Q: What are the two sequences?

A: The target, a PLAT domain-containing protein from unclassified Bacteroidota: MKCLLSILFLASSICAFAQQQLIEKQIEVGMLVKITSCKKGSKSFTSMDMYRKTRIPEGKITIDTLTGDGVFENFFTPGDFDARRLPCGYANKKYKVAALREFDDEKTKETKRVMILYTKDPYTMIWVEFDKAIELKEIEF

The starting minibinder: EEDELDDDEYYLVTLTKADGSTSTVKMYRPLSQVRMFLSALNGPVYEAIVRKSNGKVVIELRLGKITEYEQ

Predicted starting complex, target first:
Amino acid sequence: MKCLLSILFLASSICAFAQQQLIEKQIEVGMLVKITSCKKGSKSFTSMDMYRKTRIPEGKITIDTLTGDGVFENFFTPGDFDARRLPCGYANKKYKVAALREFDDEKTKETKRVMILYTKDPYTMIWVEFDKAIELKEIEF
Amino acid sequence: EEDELDDDEYYLVTLTKADGSTSTVKMYRPLSQVRMFLSALNGPVYEAIVRKSNGKVVIELRLGKITEYEQ
């Protein structure tokens, strides 16, 4: 009896993780992702930030558009930036995925997932806290 | 729980790469987001200093290790 109940609880947990993994496997570099609407009365999104260059480094920003290689190393580290919550003017439009990165938070040891989106301005990219964006329904795909 | 910022408050992030080049990010975001930014850069090849707008250091990243200071 106890072993059967434990198996049932584990199966439920495995199904939830499998569903989460299927969503993650559906997102690849180059896909289009829709940013939804802001909440009524809000001026910005909660899970997403606008990173805009304020000093452009000399030379070409080299990014592999098939793999996302170079986005963090060649867009986000050189030059100067402002980073703010993403304004609601970006709502109800589709954006191409530039990069995906998974890492552990040093303090909490939680696994965090970041998705980077291109905009039509080559010096502005959208930083998405992926799990939070899904939870808050700020993105769709 | 995350820190809250007024719309005009920011953290100043200074990144220094191995070649000595620097970058500055004004992050109008809570400290937890600043920590996430540093972690996502996966940066054993750079150092970072995070300051409040008053100049006080609140985070250092060195040799891939993040140290956070209480204020």

Q: Where do they meet?

A: The binder's second strand pairs with the target backbone around Phe81 and Ala83. Its helix lies against the target's aromatic Tyr51, Phe72, Phe103 and Trp127, with charged residues nearby. All structures and outcomes here are model predictions, untested by experiment. Each binder mutant is compared with the parent sequence, the best design so far.

Q: What verdict would you give Tyr28→Ala + Phe37→Leu for binding the target?

A: Strongly unfavourable; predicted binding falls steeply. Ala28 keeps its backbone hydrogen bond to target Ala83 but loses the ring's contact with Arg84. Leu37 still reaches target Tyr51 and Trp127, though with a smaller, nonaromatic surface. Either loss could be responsible.

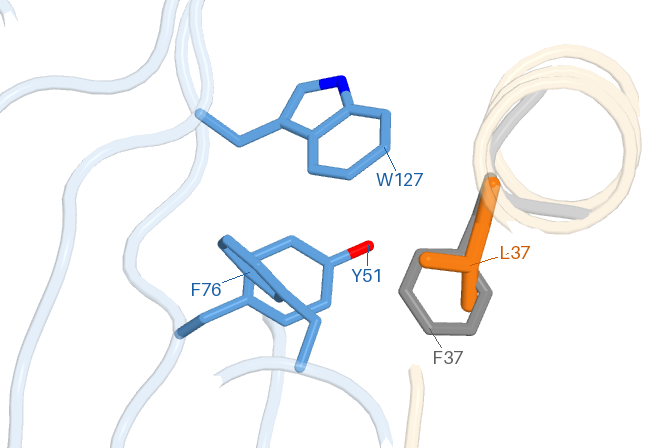
Phe37→Leu beside target Tyr51, Phe76 and Trp127, with the old side chain gray, the new one orange and target residues blue. In every panel, a dashed line is a polar contact in that particular model; the discussion ignores those that don't recur across predictions.

Q: Does Glu2→Trp + Asp7→Gln + Arg35→Tyr + Ala40→Tyr improve complementarity at the interface?

A: No, predicted binding is essentially unchanged. Tyr40 extends beyond alanine's reach to target Phe72, Phe76, Val114 and Ile116, but binder Leu15 and Leu41 leave target Thr77, perhaps cancelling the gain. Tyr35 keeps the contact with target Lys107, while Trp2 and Gln7 hold nothing steadily.

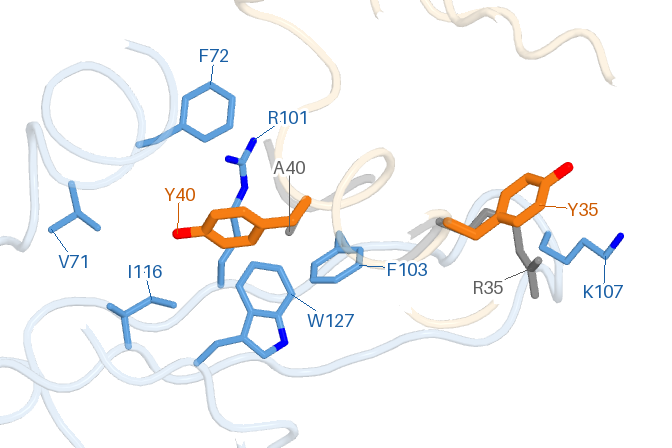
Ala40→Tyr and Arg35→Tyr with target Phe72, Phe103, Lys107 and Trp127.

Q: Briefly: Phe37→Leu + Ala40→Ser + Gly64→Lys + Glu68→Asp and binding?

A: Severely impaired in the prediction. No reliable bound arrangement emerges, so the new contacts are unknown. The mutant alters two helix residues facing target Trp127 and shortens the salt-bridge partner of target Lys107.

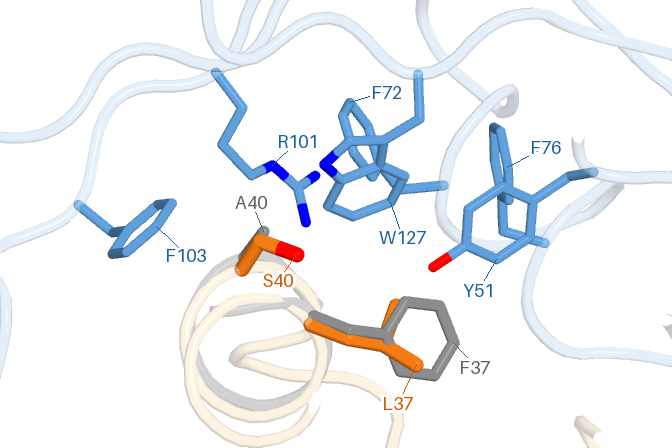
Ala40→Ser and Phe37→Leu near target Tyr51, Phe103 and Trp127.

Q: Your verdict on Leu15→Met + Met36→Gln + Gly64→Ala + Glu68→Arg?

A: Unfavourable; predicted binding goes down. Gln36 hydrogen-bonds to target Trp127 and Glu129, but puts a polar amide where methionine lay against Phe103. Met15 only grazes target Thr77, and the charge reversal at 68 removes the salt bridge to target Lys107. The new hydrogen bonds apparently fail to compensate.

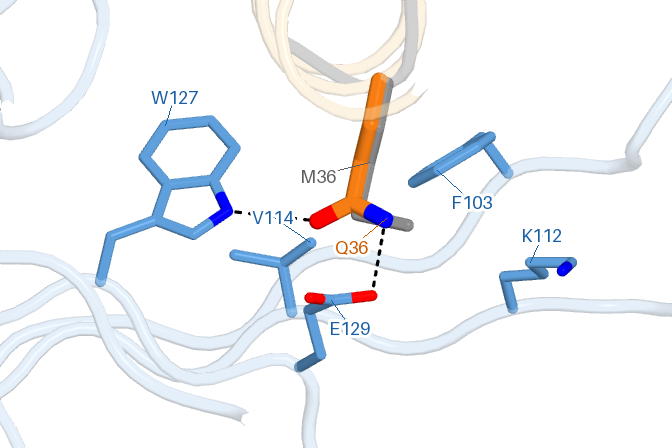
Met36→Gln among target Phe103, Trp127 and Glu129.

Q: Does Asp7→Gly + Phe37→Trp + Ala40→Gly + Leu41→Pro improve the fit?

A: No, predicted binding worsens drastically, and the binder cannot be placed with confidence. Glycine and proline both tend to destabilise helices, so together they may disrupt the stretch that faced target Phe72, Phe103 and Trp127.

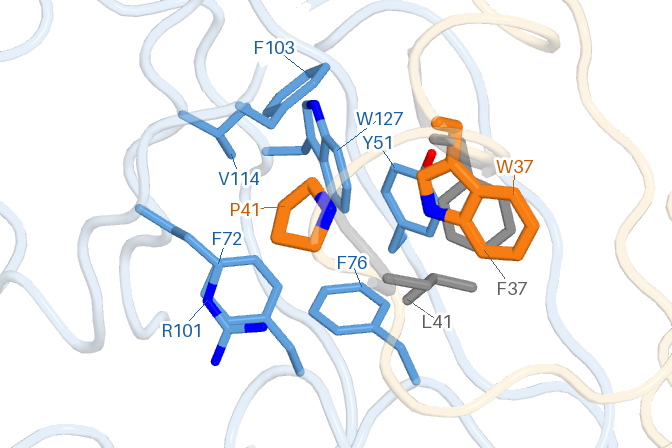
Leu41→Pro and Phe37→Trp near target Tyr51, Phe72 and Trp127.

Q: Briefly: Asp7→Phe + Phe37→Trp and binding?

A: Impaired, as modelled. Phe7 gains contact with target Arg84, and Trp37 adds a hydrogen bond to target Tyr51 while staying against Trp127. However, binder Leu41 loses target Phe72, hinting that the larger ring shifts the helix.

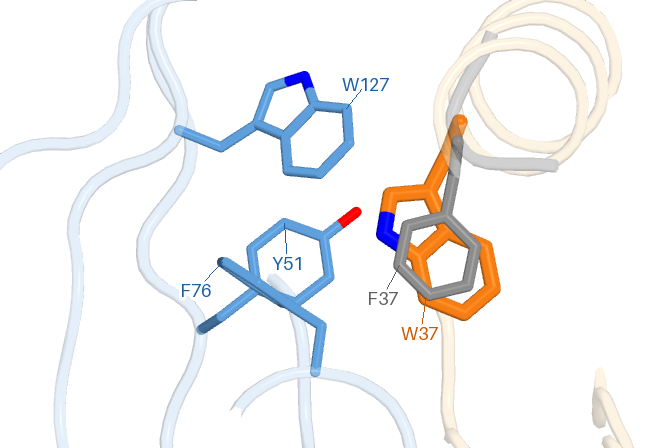
Phe37→Trp beside target Tyr51, Phe76 and Trp127.

Q: How would you judge Thr22→Glu + Met36→Tyr + Phe37→Met + Ala40→Leu?

A: Very unfavourable; expected binding drops sharply. Glu22 loses the backbone hydrogen bond to target Arg55, and Leu40 loses the one to target Arg101 despite touching more hydrophobic surface. Tyr36 and Met37 retain their predecessors' partners. So far, every mutant lacking binder Phe37 fares poorly, though none changes it alone.

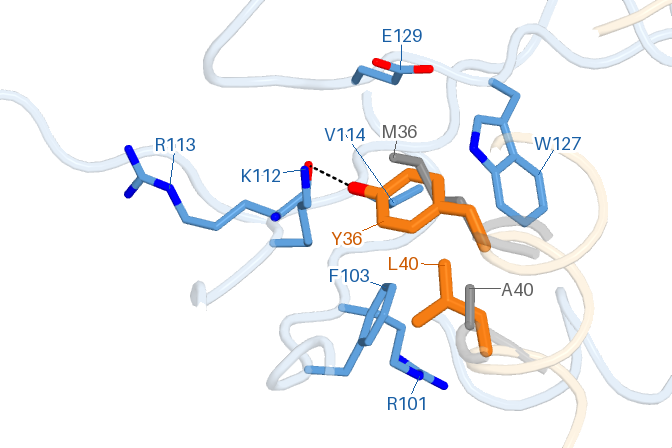
Ala40→Leu and Met36→Tyr with target Arg101, Phe103, Trp127 and Glu129.

Q: Does Leu15→Phe + Ala40→Met + Leu41→Phe + Glu68→Asp improve complementarity?

A: No, predicted binding is much worse. Met40 and Phe41 reach further across the target's aromatic patch, but Phe15 loses target Thr77 and the shorter Asp68 misses Lys107. Bulk at 40 alone is an unconvincing explanation, since tyrosine was tolerated there.

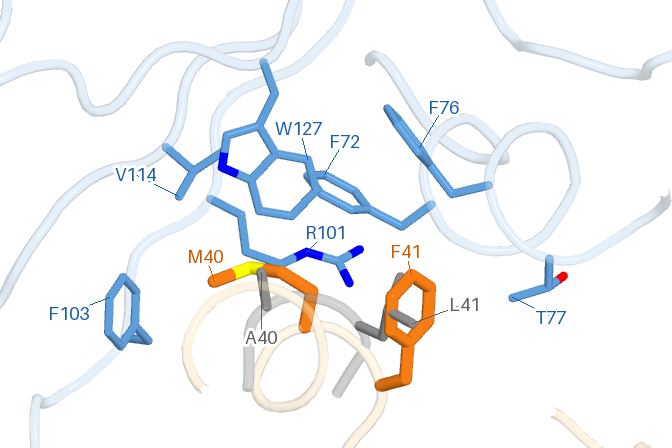
Ala40→Met and Leu41→Phe against target Phe72, Phe76, Phe103 and Trp127.

Q: Briefly: Lys17→Arg + Thr24→Val + Val25→Ala + Gln33→Lys and binding?

A: Predicted to improve. Where glutamine only brushed the target's acidic residues, Lys33 forms a salt bridge with Glu129. Arg17 settles against target Pro78, while Val24 and Ala25 preserve the strand's contacts. Binder Phe37 now also meets target Phe76 and Phe81, possibly because the smaller Ala25 allows a closer approach. The credit cannot be divided, and all four mutations enter the parent sequence.

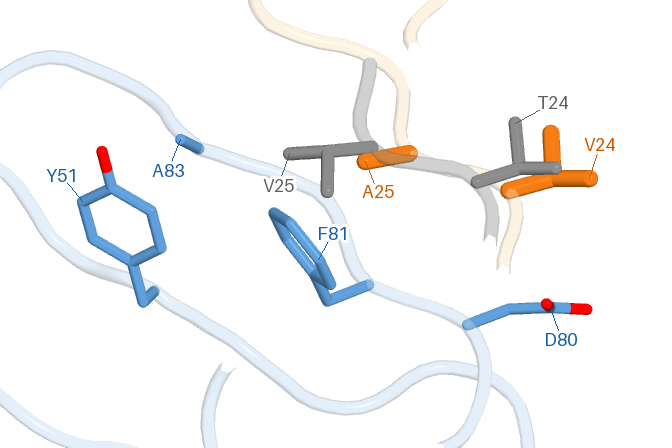
Thr24→Val and Val25→Ala alongside target Asp80, Phe81 and Ala83.

Q: What is your verdict on Val24→Thr + Met27→Phe + Leu41→Ile + Glu70→Pro?

A: Neutral; predicted binding is flat. Thr24 pairs with the target strand just as valine does, through its backbone. Phe27 adds target Phe81, Ile41 keeps target Phe72 and Thr77, and Pro70 stays clear of the interface. None is carried forward.

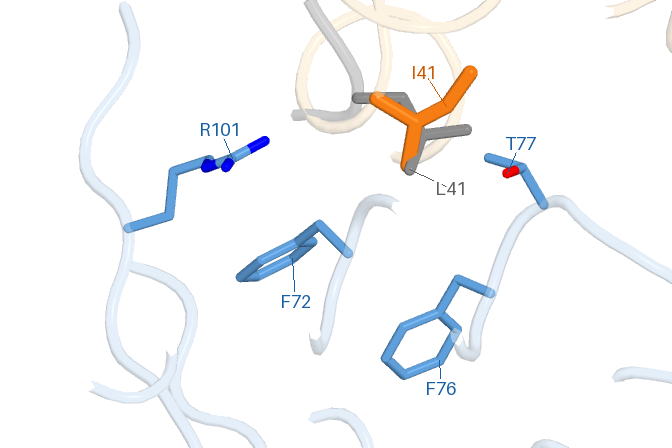
Leu41→Ile near target Phe72, Phe76 and Thr77.

Q: Does Leu41→Ile + Pro44→Met improve complementarity?

A: Yes, predicted binding improves. Pro44, in the loop after the helix, had no lasting contact, whereas the long, flexible methionine lies across target Phe72 and Glu73. Ile41 gives up Phe72 but keeps target Thr77, which binder Val45 now touches too. Met44 is the likelier contributor, since Ile41 brought no gain in the previous combination. Both join the parent sequence.

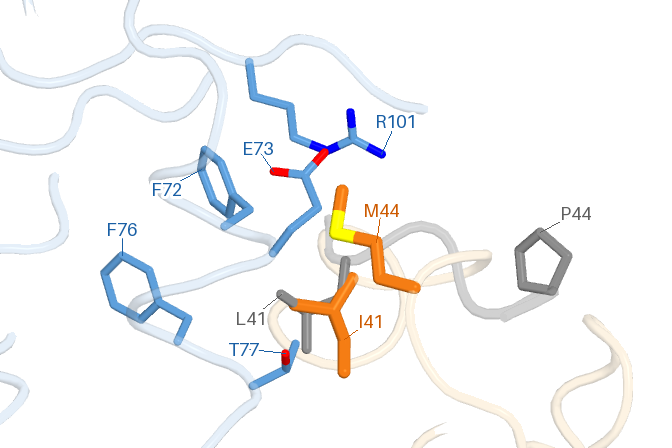
Leu41→Ile and Pro44→Met with target Phe72, Glu73 and Thr77.

Q: Briefly: Ser23→Thr + Met36→Leu + Asn42→Asp + Met44→Pro and binding?

A: Impaired, according to the prediction. Thr23 retains serine's hydrogen bonds to the target backbone, but Leu36 loses target Trp127 and Pro44 loses Phe72. Asp42 forfeits the hydrogen bond to target Glu106, plausibly because the two acids repel.

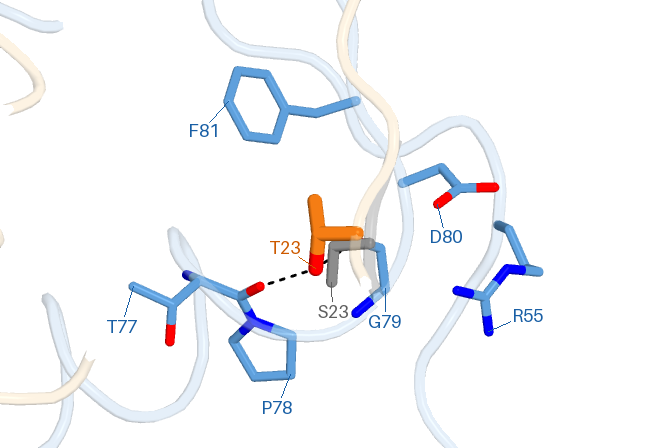
Ser23→Thr beside target Thr77, Gly79 and Phe81.

Q: What verdict does Glu4→Ile + Met27→Phe + Arg35→Val + Met44→Phe get?

A: Neutral; modelled binding holds level. Phe44 covers the same target residues as methionine, and Phe27 again adds Phe81. Val35 removes a positive charge beside target Lys107, while Ile4 remains peripheral. These seemingly helpful changes yield no net gain, and the contacts do not say why.

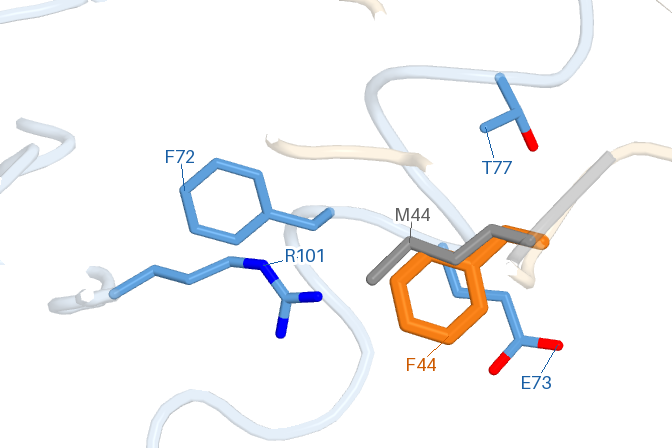
Met44→Phe against target Phe72 and Glu73.

Q: Does Leu15→Lys + Lys33→Phe + Ile41→Pro + Ile66→Leu improve the fit?

A: No, predicted binding worsens greatly. Phe33 finds target Tyr51 and Trp127 but sacrifices the Glu129 salt bridge. Lys15 loses leucine's hydrophobic contact with target Thr77 and Phe81. Pro41 may distort the helix, as binder Ala40 releases target Arg101 and binder Met44 leaves Phe72. Leu66 keeps its contact with target Glu106.

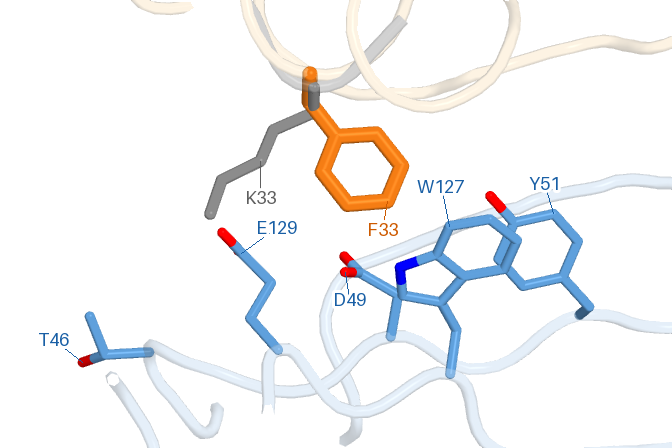
Lys33→Phe among target Asp49, Tyr51, Trp127 and Glu129.

Q: Briefly: Met27→Phe + Ser39→Gln + Glu47→Val + Leu63→Asp and binding?

A: No appreciable effect is predicted. Gln39 stays against target Phe103 and trades a hydrogen bond to the Glu106 backbone for one to Asp105, seemingly an even exchange. Phe27 adds target Phe81 as before, and positions 47 and 63 lie outside the interface.

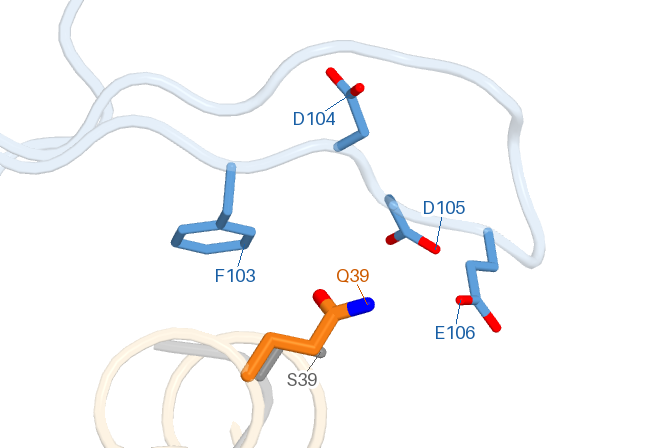
Ser39→Gln near target Phe103, Asp105 and Glu106.

Q: Your verdict on Arg17→Gln + Asn42→Gln?

A: Neutral; expected binding is steady. Gln17 replaces contact with target Pro78 by a hydrogen bond to the Thr77 backbone, so a positive charge seems dispensable here. Gln42 offers the same amide as asparagine and still bonds to target Glu106.

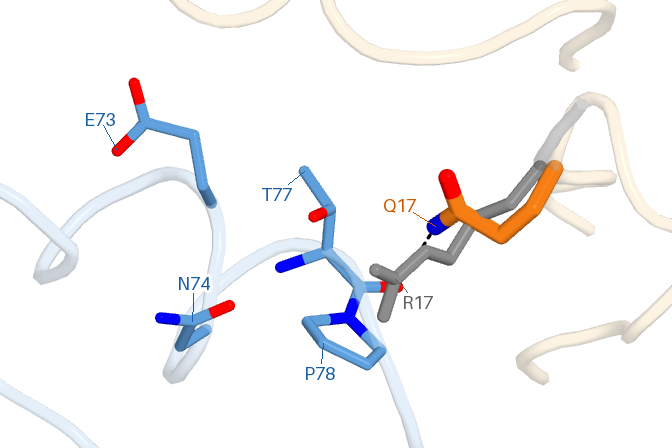
Arg17→Gln beside target Thr77 and Pro78.

Q: Does Asp6→Ser + Val24→Thr + Ser39→Gln + Met44→Val improve complementarity?

A: No, predicted binding stays about the same. Val44 retains target Phe72 and Glu73 and adds Thr77, suggesting that a smaller hydrophobic side chain suffices. Thr24 gains a hydrogen bond to target Asp80, Gln39 loses serine's bond to Glu106, and Ser6 has no stable partner.

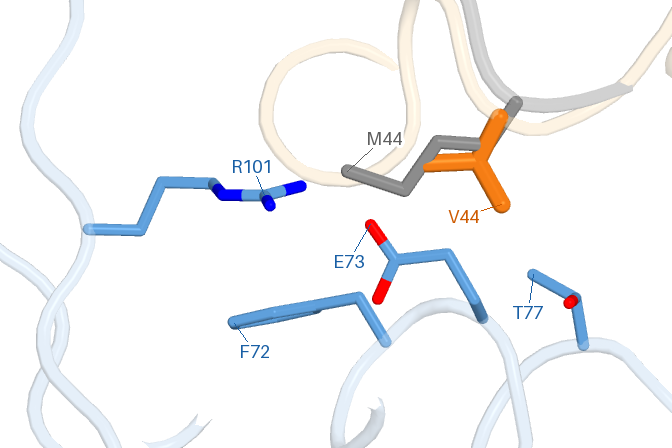
Met44→Val with target Phe72, Glu73 and Thr77.

Q: Briefly: Asp7→Tyr + Ala25→Asn + Met44→Val + Glu68→Ser and binding?

A: Little predicted effect. Tyr7 leans against target Arg84, and Val44 again covers Phe72. Asn25 hydrogen-bonds to the target's Phe81 backbone, while binder Val24 loses its own bond there. Ser68 drops the salt bridge to target Lys107, which therefore looks expendable, at least in this combination.

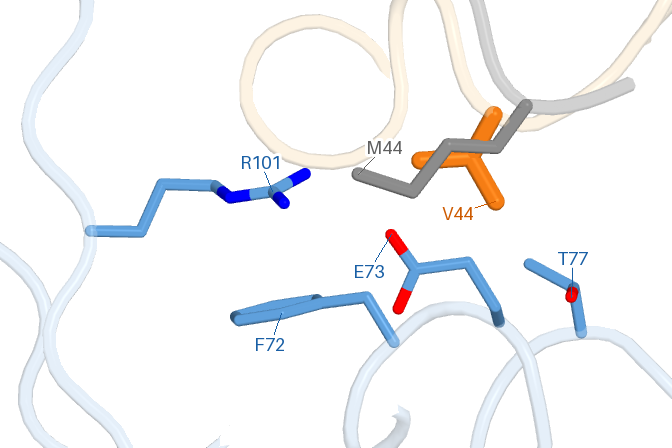
Met44→Val near target Phe72, Glu73 and Thr77.

Q: What verdict would you give Ser39→Asn + Ala40→Ser?

A: Neutral; predicted binding is flat. Asn39 keeps target Phe103 but loses the Glu106 hydrogen bond. Ser40 keeps the backbone bond to target Arg101 and exchanges Trp127 for Phe72. Its tolerance here suggests that the earlier Ser40 mutant suffered mainly from its other mutations.

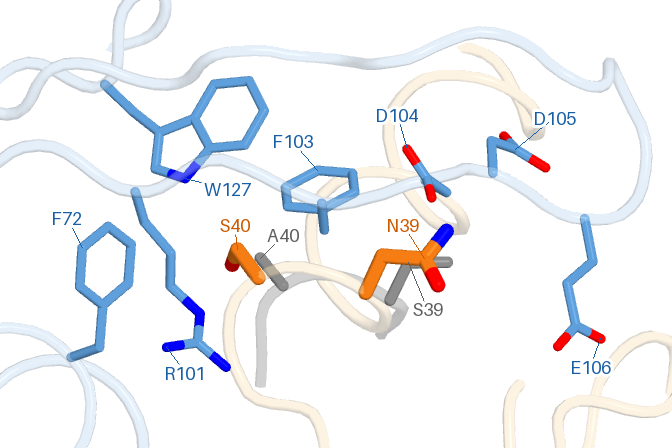
Ala40→Ser and Ser39→Asn with target Phe72, Arg101, Phe103 and Glu106.

Q: Which design is best overall?

A: The one carrying Lys17→Arg + Thr24→Val + Val25→Ala + Gln33→Lys + Leu41→Ile + Pro44→Met, predicted to bind far better than the start through a confidently modelled interface.

Its sequence: EEDELDDDEYYLVTLTRADGSTSVAKMYRPLSKVRMFLSAINGMVYEAIVRKSNGKVVIELRLGKITEYEQ

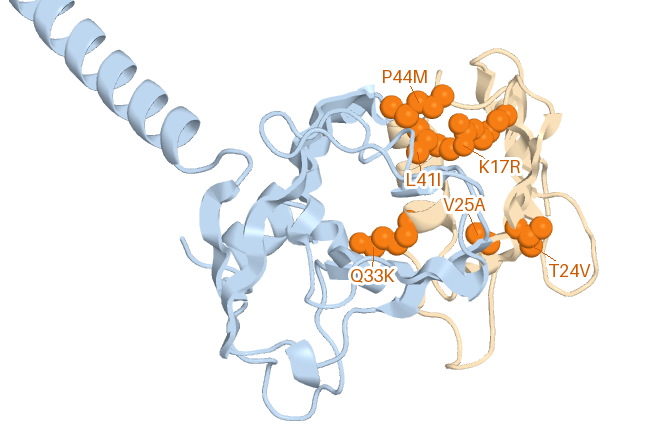
The whole final complex, with the target pale blue, the binder pale orange and side chains that differ from the start as orange spheres.

Q: What does this target want from a binder?

A: The predictions favour a strand, binder residues 22 to 28, that hydrogen-bonds along the target's edge at Phe81 and Ala83, beside a helix covering the aromatic patch. That patch appears to suit binder Phe37 against target Tyr51, Phe76, Phe81 and Trp127, and binder Met36 against Phe103 and Trp127. They also favour leucine at binder position 15 and isoleucine or leucine at 41, both against target Thr77, and methionine, valine or phenylalanine at 44 over target Phe72. At the rim, lysine at binder position 33 complements target Glu129, and an amide at 42 suits Glu106. Alanine suffices at 40, where extra bulk brings no predicted gain.

They disfavour replacing binder Leu15, Met36 or Phe37, putting proline at 41 or 44, and placing an acid opposite target Glu106. Because every mutant combines several mutations, these preferences are inferences, and additional contacts alone often leave predicted binding no better.